# Designing a minibinder against a DUF91 domain-containing protein

The target is the DUF91 domain-containing protein from *Candidatus* Bathyarchaeota archaeon.

Target sequence: MREAVLANPSLIEEGFKPISFEKKVKPGFIDVYGVDSKGRLVVVELKRSPAGREAVLQLARYLESLKGEAGRKIRGILAAPGLRKGAQKMLEKLDMEYKHLDPKLCFETLRKWKHRKISDYFKKTAAD

Starting binder, the first reference: SEEERERRRAIEIIIAILSEDPEVAELLEDMDDDPSEEEWEELFEAVYKAYKKETGSDISKEDLKEAGEEFYRFFFE

Folding the sequences together gives this model.
Amino acid sequence: MREAVLANPSLIEEGFKPISFEKKVKPGFIDVYGVDSKGRLVVVELKRSPAGREAVLQLARYLESLKGEAGRKIRGILAAPGLRKGAQKMLEKLDMEYKHLDPKLCFETLRKWKHRKISDYFKKTAAD
Amino acid sequence: SEEERERRRAIEIIIAILSEDPEVAELLEDMDDDPSEEEWEELFEAVYKAYKKETGSDISKEDLKEAGEEFYRFFFE
């Protein structure tokens, strides 16, 4: 999933610019860290399966670990193929966001990216 | 106050346990949105055991339960 976000950051949202992947913080590692189109910092937690309450709390811990550093608003986005029972309520209580992101879409994005590169190579070679 | 700071620290450790301890996280995951008293007590007992193991603290069960009830009210009420 991280590779697909690297190849196409708009999988998260339009205008999203990744700064770091697997950013180390005190409670662990942030999957994707970046900036939105308005200059706000964004922390993204990526899950391959439907995300539960524990994933929401882990994202909250990452945001809390960064509050003193940025001096500006930090957004939290949980990107997963779905939400388990109670996760949506916790996200809302914590003012964090959900983005639907399926591993299949990520795989298809990477396949199209690789296929486009191969096609571009053949075009250049044919012109010569 | 010092009591508020201690309560905040306890809540932070509770959240860490809920997110990192596999057995505790599974109990939280299986819990109803409107949990029964039994469901809450089961979760709290698991959290208390992990808290004592992780911190070695001499915090009373009653004091830790107060911090856990703040978490419960915020997320389940």

Every structure and every binding effect described here was computed, not measured.

## Arginine in place of Leu18, tyrosine in place of Phe75

The mutant with arginine in place of Leu18 and tyrosine in place of Phe75 was predicted to bind much less strongly than the reference. Leu18, on the binder's first helix, had packed against the target's Leu57. Phe75, on the last helix, had covered the target's Leu57, Met90 and Leu94. The mutant's model was too uncertain to show new contacts. A charged group and an added hydroxyl probably suited these greasy surroundings poorly, though the two effects cannot be separated. The reference stayed as it was.

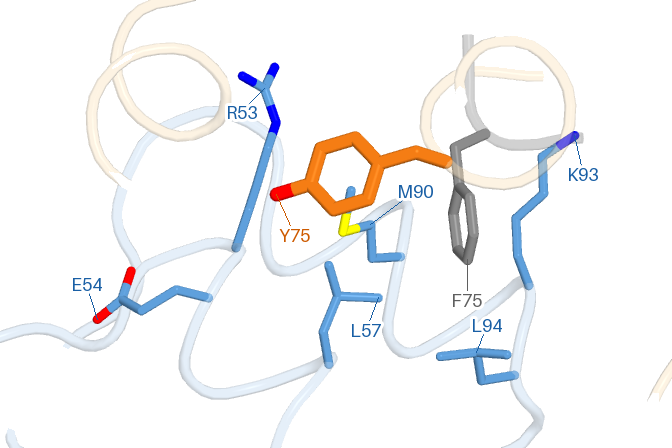
Tyrosine (orange) in place of the binder's Phe75 (gray), laid onto the earlier design's pose, with the target's Leu57, Met90 and Leu94 among the residues in blue. Each close-up shows one of several predicted models, with close polar atoms joined by dashes; the description keeps to bonds found in a majority of the models.

## Glutamine in place of Glu20, isoleucine in place of Leu28

Against the reference, glutamine in place of Glu20 with isoleucine in place of Leu28 was predicted to leave a much poorer binder. Glu20, on the first helix, had formed a salt bridge with the target's Arg61. Leu28, on the second, had packed on the target's Arg53 and hydrogen-bonded to it through its own backbone. No trustworthy placement emerged for either new side chain. Neutral glutamine cannot form a salt bridge, which may have contributed. Neither edit was kept.

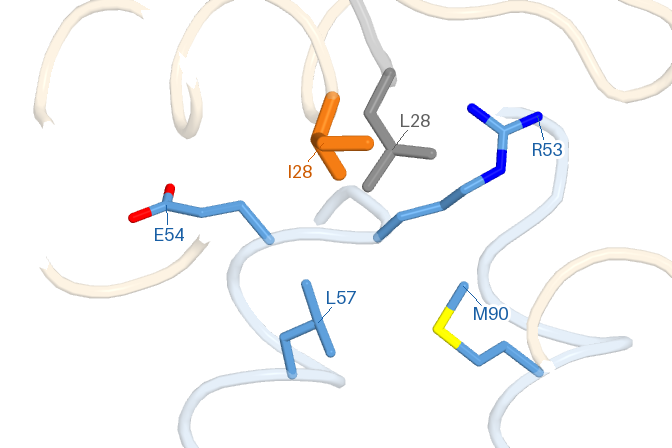
Isoleucine in place of the binder's Leu28, with the target's Arg53, Glu54, Leu57 and Met90.

## Valine in place of Ile15, asparagine in place of Asp30

Binding to the target with valine in place of Ile15 and asparagine in place of Asp30 was improved, tentatively, according to the prediction. Valine, on the first helix, still packed on the target's Leu57 and Arg61, as isoleucine had. At the end of the second helix, residue 30 kept its hydrogen bond to the target's Lys85. That bond came from the binder's backbone, so it did not depend on the side chain that changed. The contacts therefore leave the gain unexplained. Both edits were carried forward into a new reference.

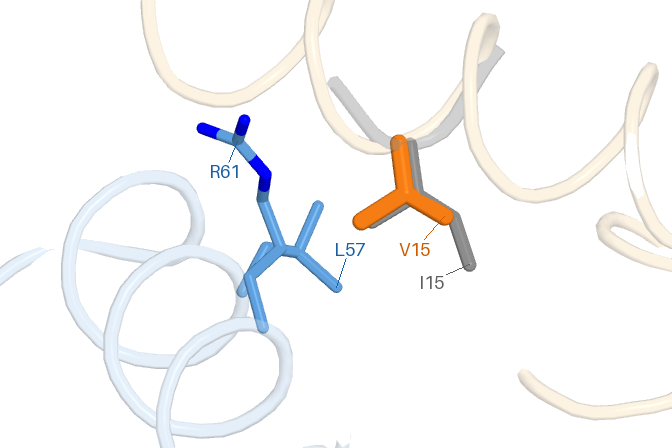
Valine in place of the binder's Ile15, with the target's Leu57 and Arg61.

## Isoleucine in place of Leu28, aspartate in place of Glu29

With isoleucine in place of Leu28 and aspartate in place of Glu29, this binder was expected to bind the target less tightly than the reference. Isoleucine kept both the packing on the target's Arg53 and the backbone hydrogen bond to it. Aspartate, like glutamate, formed a salt bridge with the target's Arg84 while sitting near the like-charged Glu54. Away from the edits, the binder's Phe74 lost its packing on the target's Leu94, which may account for part of the drop. The reference was unchanged.

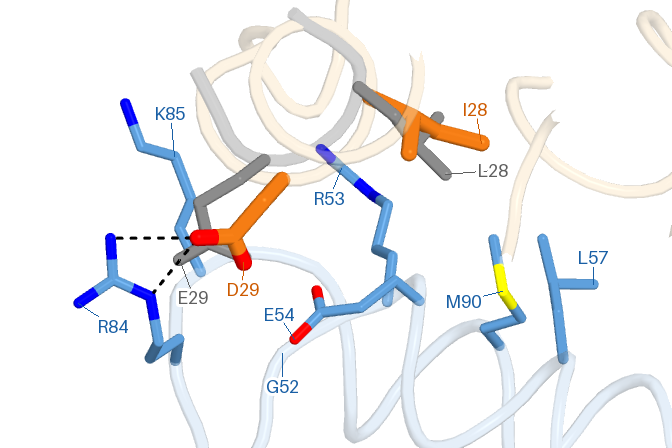
Isoleucine in place of the binder's Leu28 and aspartate in place of its Glu29, with the target's Arg53, Glu54 and Arg84 among the residues drawn.

## Tyrosine in place of Asp33, glutamate in place of Phe74

The mutant with tyrosine in place of Asp33 and glutamate in place of Phe74 was predicted to bind much less strongly. Asp33, in the loop after the second helix, had formed a salt bridge with the target's Arg53. Phe74, on the last helix, had packed on the target's Lys93 and Leu94. The new arrangement could not be modelled with confidence. Tyrosine lacks the negative charge that had paired with Arg53, a likely part of the loss. Both edits were dropped.

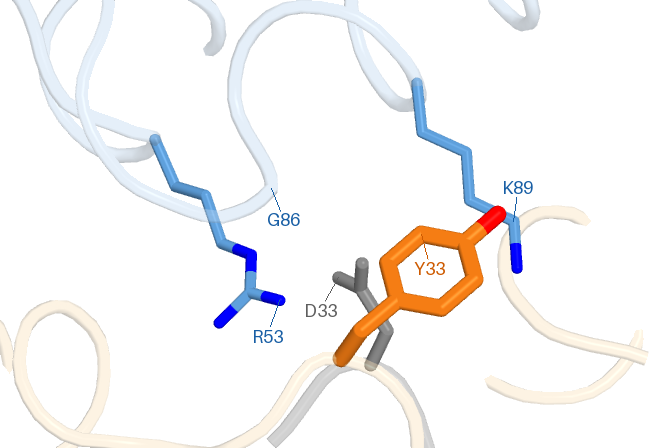
Tyrosine in place of the binder's Asp33, laid onto the earlier design's pose, with the target's Arg53, Gly86 and Lys89.

## Valine in place of Leu18, methionine in place of Phe74

Against the reference, valine in place of Leu18 with methionine in place of Phe74 was predicted to give a much poorer binder. Valine still packed on the target's Leu57, but methionine made only marginal contact with Lys93 and Leu94, where phenylalanine had packed. Nearby, the binder's Phe75 lost its packing on the target's Met90 and Lys93, while Phe76 gained contact with Met90. Losing the aromatic ring at position 74 probably weakened this patch. The reference stood.

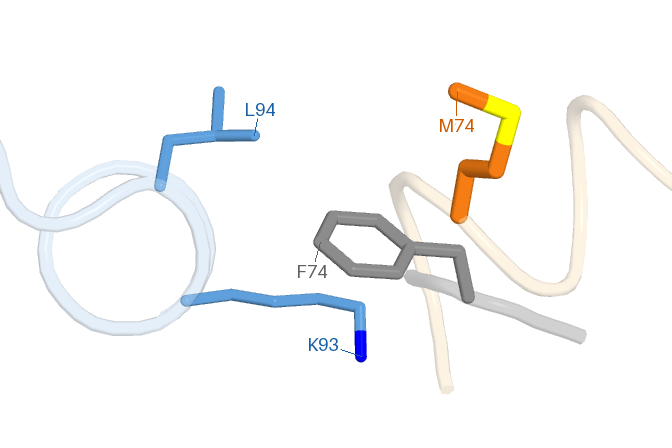
Methionine in place of the binder's Phe74, with the target's Lys93 and Leu94.

## Valine in place of Glu20, asparagine in place of Asp32

Binding after valine replaced Glu20 and asparagine replaced Asp32 was strongly reduced, tentatively, in the prediction. The salt bridge between Glu20 and the target's Arg61 disappeared, and valine scarcely reached that arginine. Residue 32, in the loop, had only grazed the target's Arg53 and Lys85 and did the same as asparagine. The visible change was thus at position 20, where an uncharged side chain could not replace the salt bridge. The mutant was set aside.

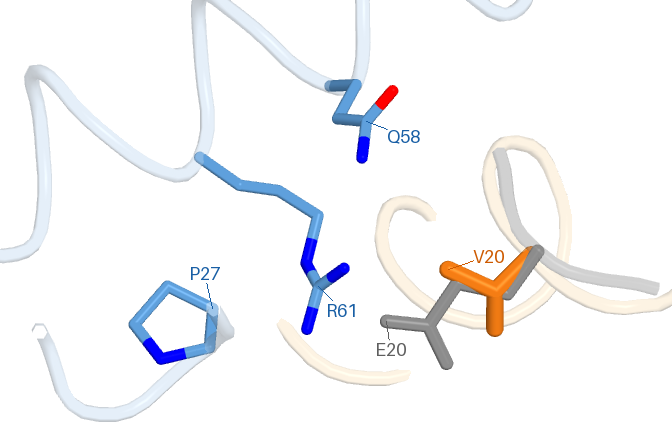
Valine in place of the binder's Glu20, with the target's Pro27, Gln58 and Arg61.

## Asparagine in place of Asp33, methionine in place of Phe74

With asparagine in place of Asp33 and methionine in place of Phe74, this binder was expected to bind the target much less tightly. In the reference, Asp33 had its salt bridge with the target's Arg53, and Phe74 packed on Lys93 and Leu94. The model did not settle on a dependable position for either replacement. Asparagine is close to aspartate in size but carries no charge, so loss of the ionic pairing is a plausible contributor. The same reference went forward.

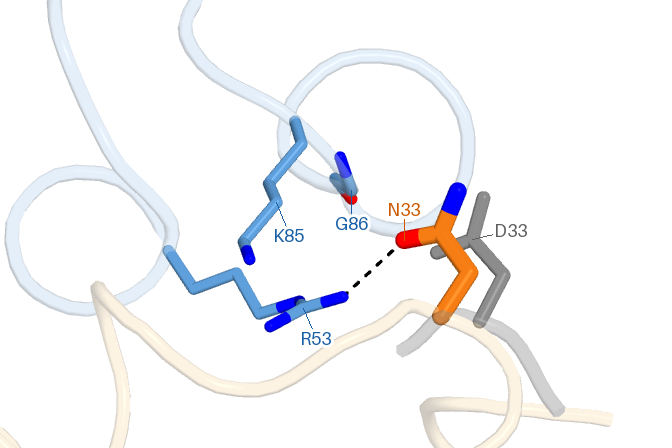
Asparagine in place of the binder's Asp33, with the target's Arg53, Lys85 and Gly86.

## Tyrosine in place of Ile11, arginine in place of Lys61

The mutant with tyrosine in place of Ile11 and arginine in place of Lys61 was predicted to bind more strongly than the reference. Residue 11 is on the first helix and residue 61 on the last, and neither held a lasting contact with the target before or after the change. The one recorded difference was a loss: the binder's Phe74 no longer packed on the target's Leu94. The contacts do not explain the gain. Both edits were adopted in the new reference.

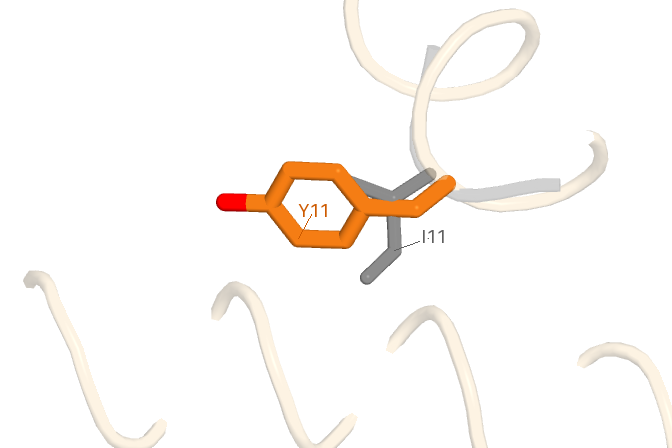
Tyrosine in place of the binder's Ile11, with no target residue close enough to be drawn.

## Glutamate in place of Ala25, leucine in place of Phe71

Against the reference, glutamate in place of Ala25 with leucine in place of Phe71 was predicted to leave a much poorer binder. Ala25, on the second helix, had packed against the target's Glu54, and Phe71, on the last helix, against its Leu57. The altered interface could not be placed reliably. Glutamate would bring a second negative charge towards Glu54, so repulsion probably played a part. Neither edit survived.

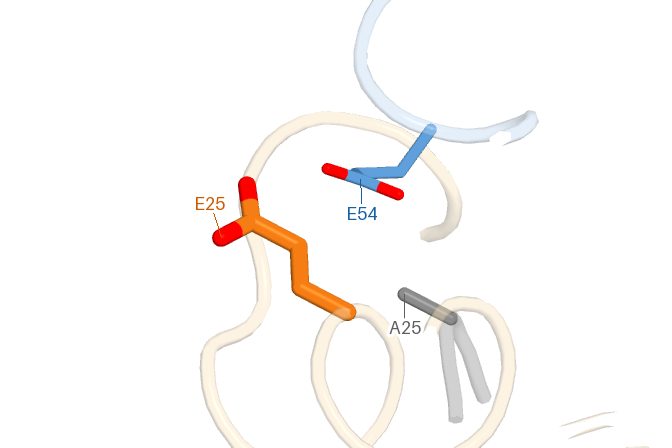
Glutamate in place of the binder's Ala25, with the target's Glu54.

## Glutamate in place of Ala16, glutamate in place of Leu28

Binding to the target with glutamate in place of both Ala16 and Leu28 was strongly reduced, tentatively, by the prediction. Ala16, on the first helix, had lain against the target's Arg61, while Leu28 had packed on Arg53 and held it with a backbone hydrogen bond. No credible pose was available for the mutant. Both glutamates were introduced near arginines, so simple charge matching does not explain the result. The reference was retained.

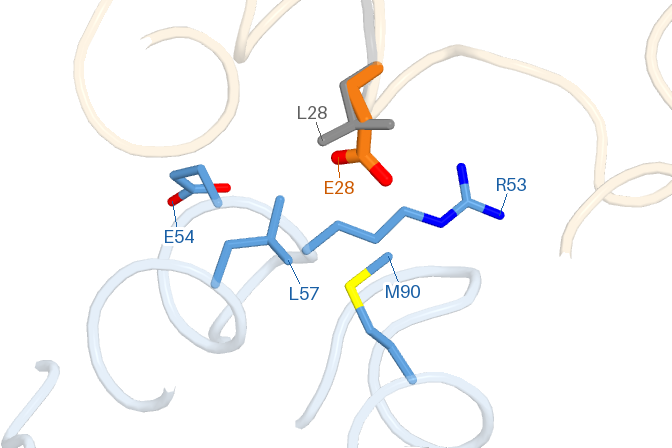
Glutamate in place of the binder's Leu28, laid onto the earlier design's pose, with the target's Arg53, Glu54, Leu57 and Met90.

## Valine in place of Asp33, methionine in place of Phe71

With valine in place of Asp33 and methionine in place of Phe71, this binder was expected to bind the target much less tightly. Valine packed on the target's Lys85 but gave up the salt bridge with Arg53, and methionine lost the packing on Leu57. The binder's Asp32 gained a backbone hydrogen bond to Arg53, while Phe76 stopped packing on that residue. The lost charge pairing probably outweighed what valine gained. The reference did not change.

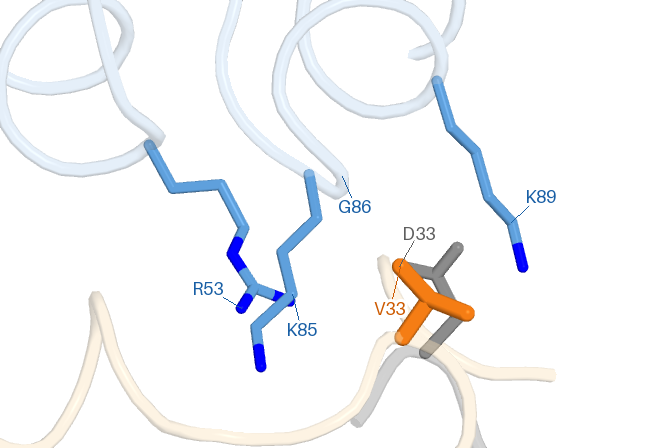
Valine in place of the binder's Asp33, with the target's Arg53, Lys85, Gly86 and Lys89.

## Phenylalanine in place of Leu18, valine in place of Glu29

The mutant with phenylalanine in place of Leu18 and valine in place of Glu29 was predicted to bind much less strongly. Leu18 had packed on the target's Leu57. The side chain of Glu29 had formed a salt bridge with Arg84 and a hydrogen bond to the backbone of Arg53, despite lying near Glu54. The mutant's contacts could not be read with confidence. Valine's side chain can make neither of those polar interactions, which may explain some of the loss. Both edits were discarded.

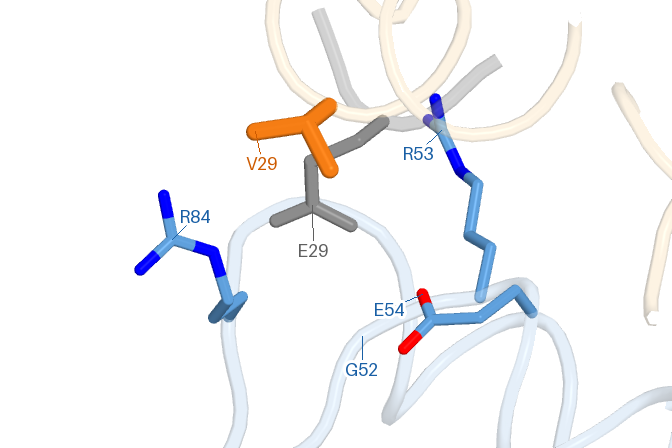
Valine in place of the binder's Glu29, laid onto the earlier design's pose, with the target's Gly52, Arg53, Glu54 and Arg84.

## Valine in place of Leu28, tyrosine in place of Phe74

Against the reference, valine in place of Leu28 with tyrosine in place of Phe74 was predicted to give a much poorer binder. Leu28 had packed on the target's Arg53, and Phe74 on its Lys93; each also made a backbone hydrogen bond to the residue it covered. The new contacts remained unresolved. Valine is smaller than leucine and may have covered Arg53 less well. The reference was kept.

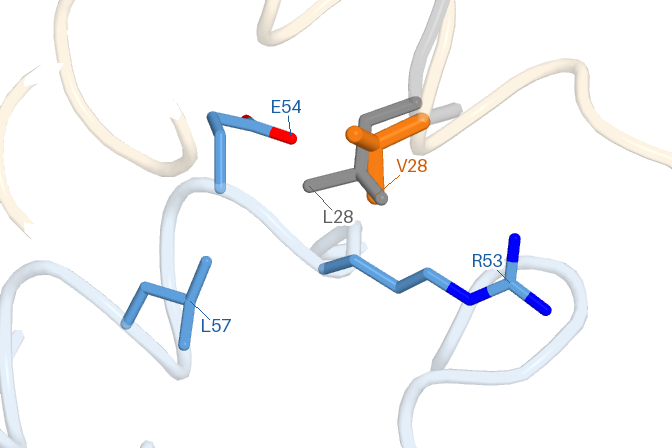
Valine in place of the binder's Leu28, laid onto the earlier design's pose, with the target's Arg53, Glu54 and Leu57.

## Tryptophan in place of Val15, lysine in place of Leu28

Binding after tryptophan replaced Val15 and lysine replaced Leu28 was strongly reduced, tentatively, in the prediction. Val15 had packed on the target's Leu57 and Arg61, and Leu28 on its Arg53. Neither replacement could be positioned reliably. Tryptophan is far bulkier than valine and may not have fitted, although lysine beside Arg53 could also have done harm. Neither edit was carried forward.

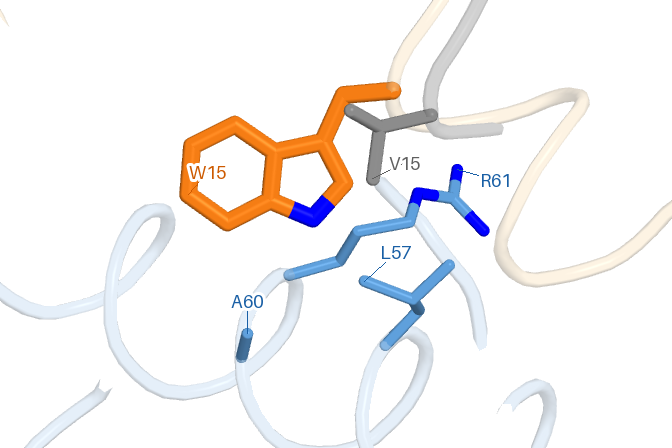
Tryptophan in place of the binder's Val15, laid onto the earlier design's pose, with the target's Leu57, Ala60 and Arg61.

## Asparagine in place of Glu29, glutamate in place of Lys53

With asparagine in place of Glu29 and glutamate in place of the binder's Lys53, this binder was expected to bind the target more tightly than the reference. The side chain of Asn29 hydrogen-bonded to the target's Glu54 and to the backbones of Arg53 and Glu54, and packed on Gly52 and Arg84. The salt bridge from residue 29 to Arg84 was gone, but the binder's Glu26 formed one instead, and Asn30 hydrogen-bonded to the same arginine. Residue 53, on the third helix, had no steady contact before or after. Removing a negative charge beside Glu54 probably helped. Both edits entered the new reference.

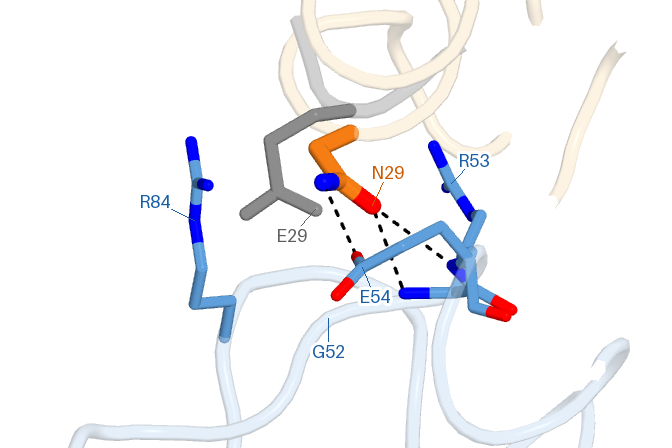
Asparagine in place of the binder's Glu29, with the target's Gly52, Arg53, Glu54 and Arg84.

## Glycine in place of Ala16, methionine in place of Asp32

The mutant with glycine in place of Ala16 and methionine in place of Asp32 was predicted to bind about as strongly as the reference. Residue 16 only brushed the target's Arg61, and residue 32 its Arg53 and Lys85, both before and after the edits. With so little contact at either position, there was probably little to gain or lose. The reference remained in place.

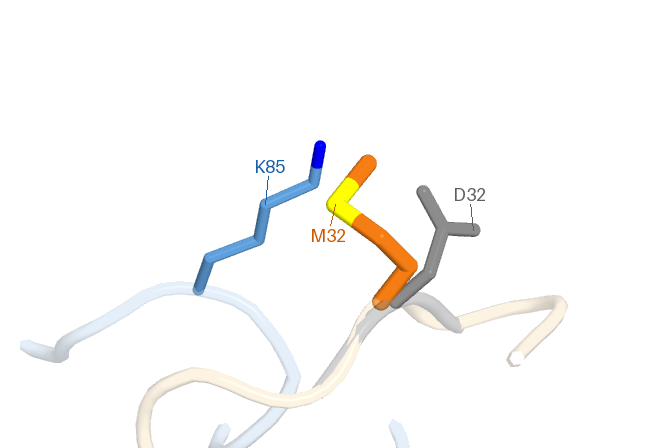
Methionine in place of the binder's Asp32, with the target's Lys85.

## The final design

The best design was therefore the reference carrying asparagine at position 29. It also held Tyr11, Val15, Asn30, Glu53 and Arg61, and was predicted to bind far better than the start.

Final sequence: SEEERERRRAYEIIVAILSEDPEVAELLNNMDDDPSEEEWEELFEAVYKAYKEETGSDISREDLKEAGEEFYRFFFE

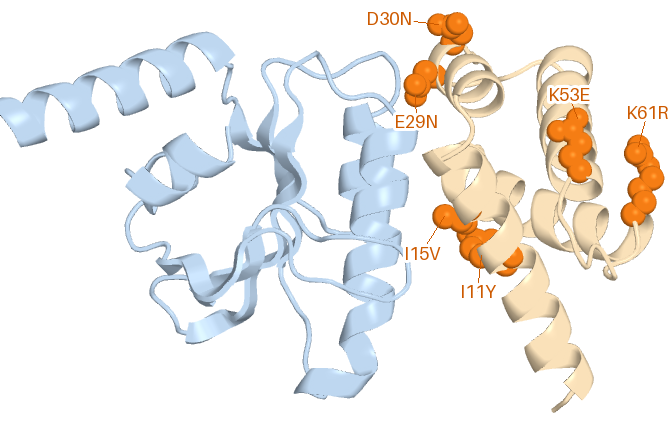
The whole final complex, with the target in pale blue, the binder in pale orange and the side chains that differ from the start as orange spheres.

## What this target wants from a binder

The predictions favor a greasy core around the target's Leu57, Met90 and Leu94. The binder's Leu18, Phe71 and Phe75 serve it, with Val15 beside them and Phe74 on the neighboring Lys93. Phenylalanine looks best kept at 71, 74 and 75, and leucine at 18, although every replacement there was tested alongside another edit. At position 15, valine is favored over isoleucine with similar doubt, and tryptophan looks risky.

Around this core, the target's arginines call for matched partners. Glutamate at 20 pairs with Arg61 and aspartate at 33 with Arg53; every mutant that lost either charge was predicted to be much poorer. Leucine at 28 also looks worth keeping over Arg53, since isoleucine, valine, glutamate and lysine all appeared in mutants predicted to be weaker.

Near the target's Glu54, the predictions favor small or neutral polar side chains: alanine at 25 and asparagine at 29, where a hydrogen-bonding group without negative charge seems to suit the site better than glutamate, aspartate or valine. Positions 16 and 32 touch the target lightly. Glycine and methionine there changed little together, but glutamate at 16 featured in a mutant predicted to be much weaker. Finally, the predicted gains that came with edits at 11 and 61, away from the target, are a reminder that contacts alone do not explain every prediction.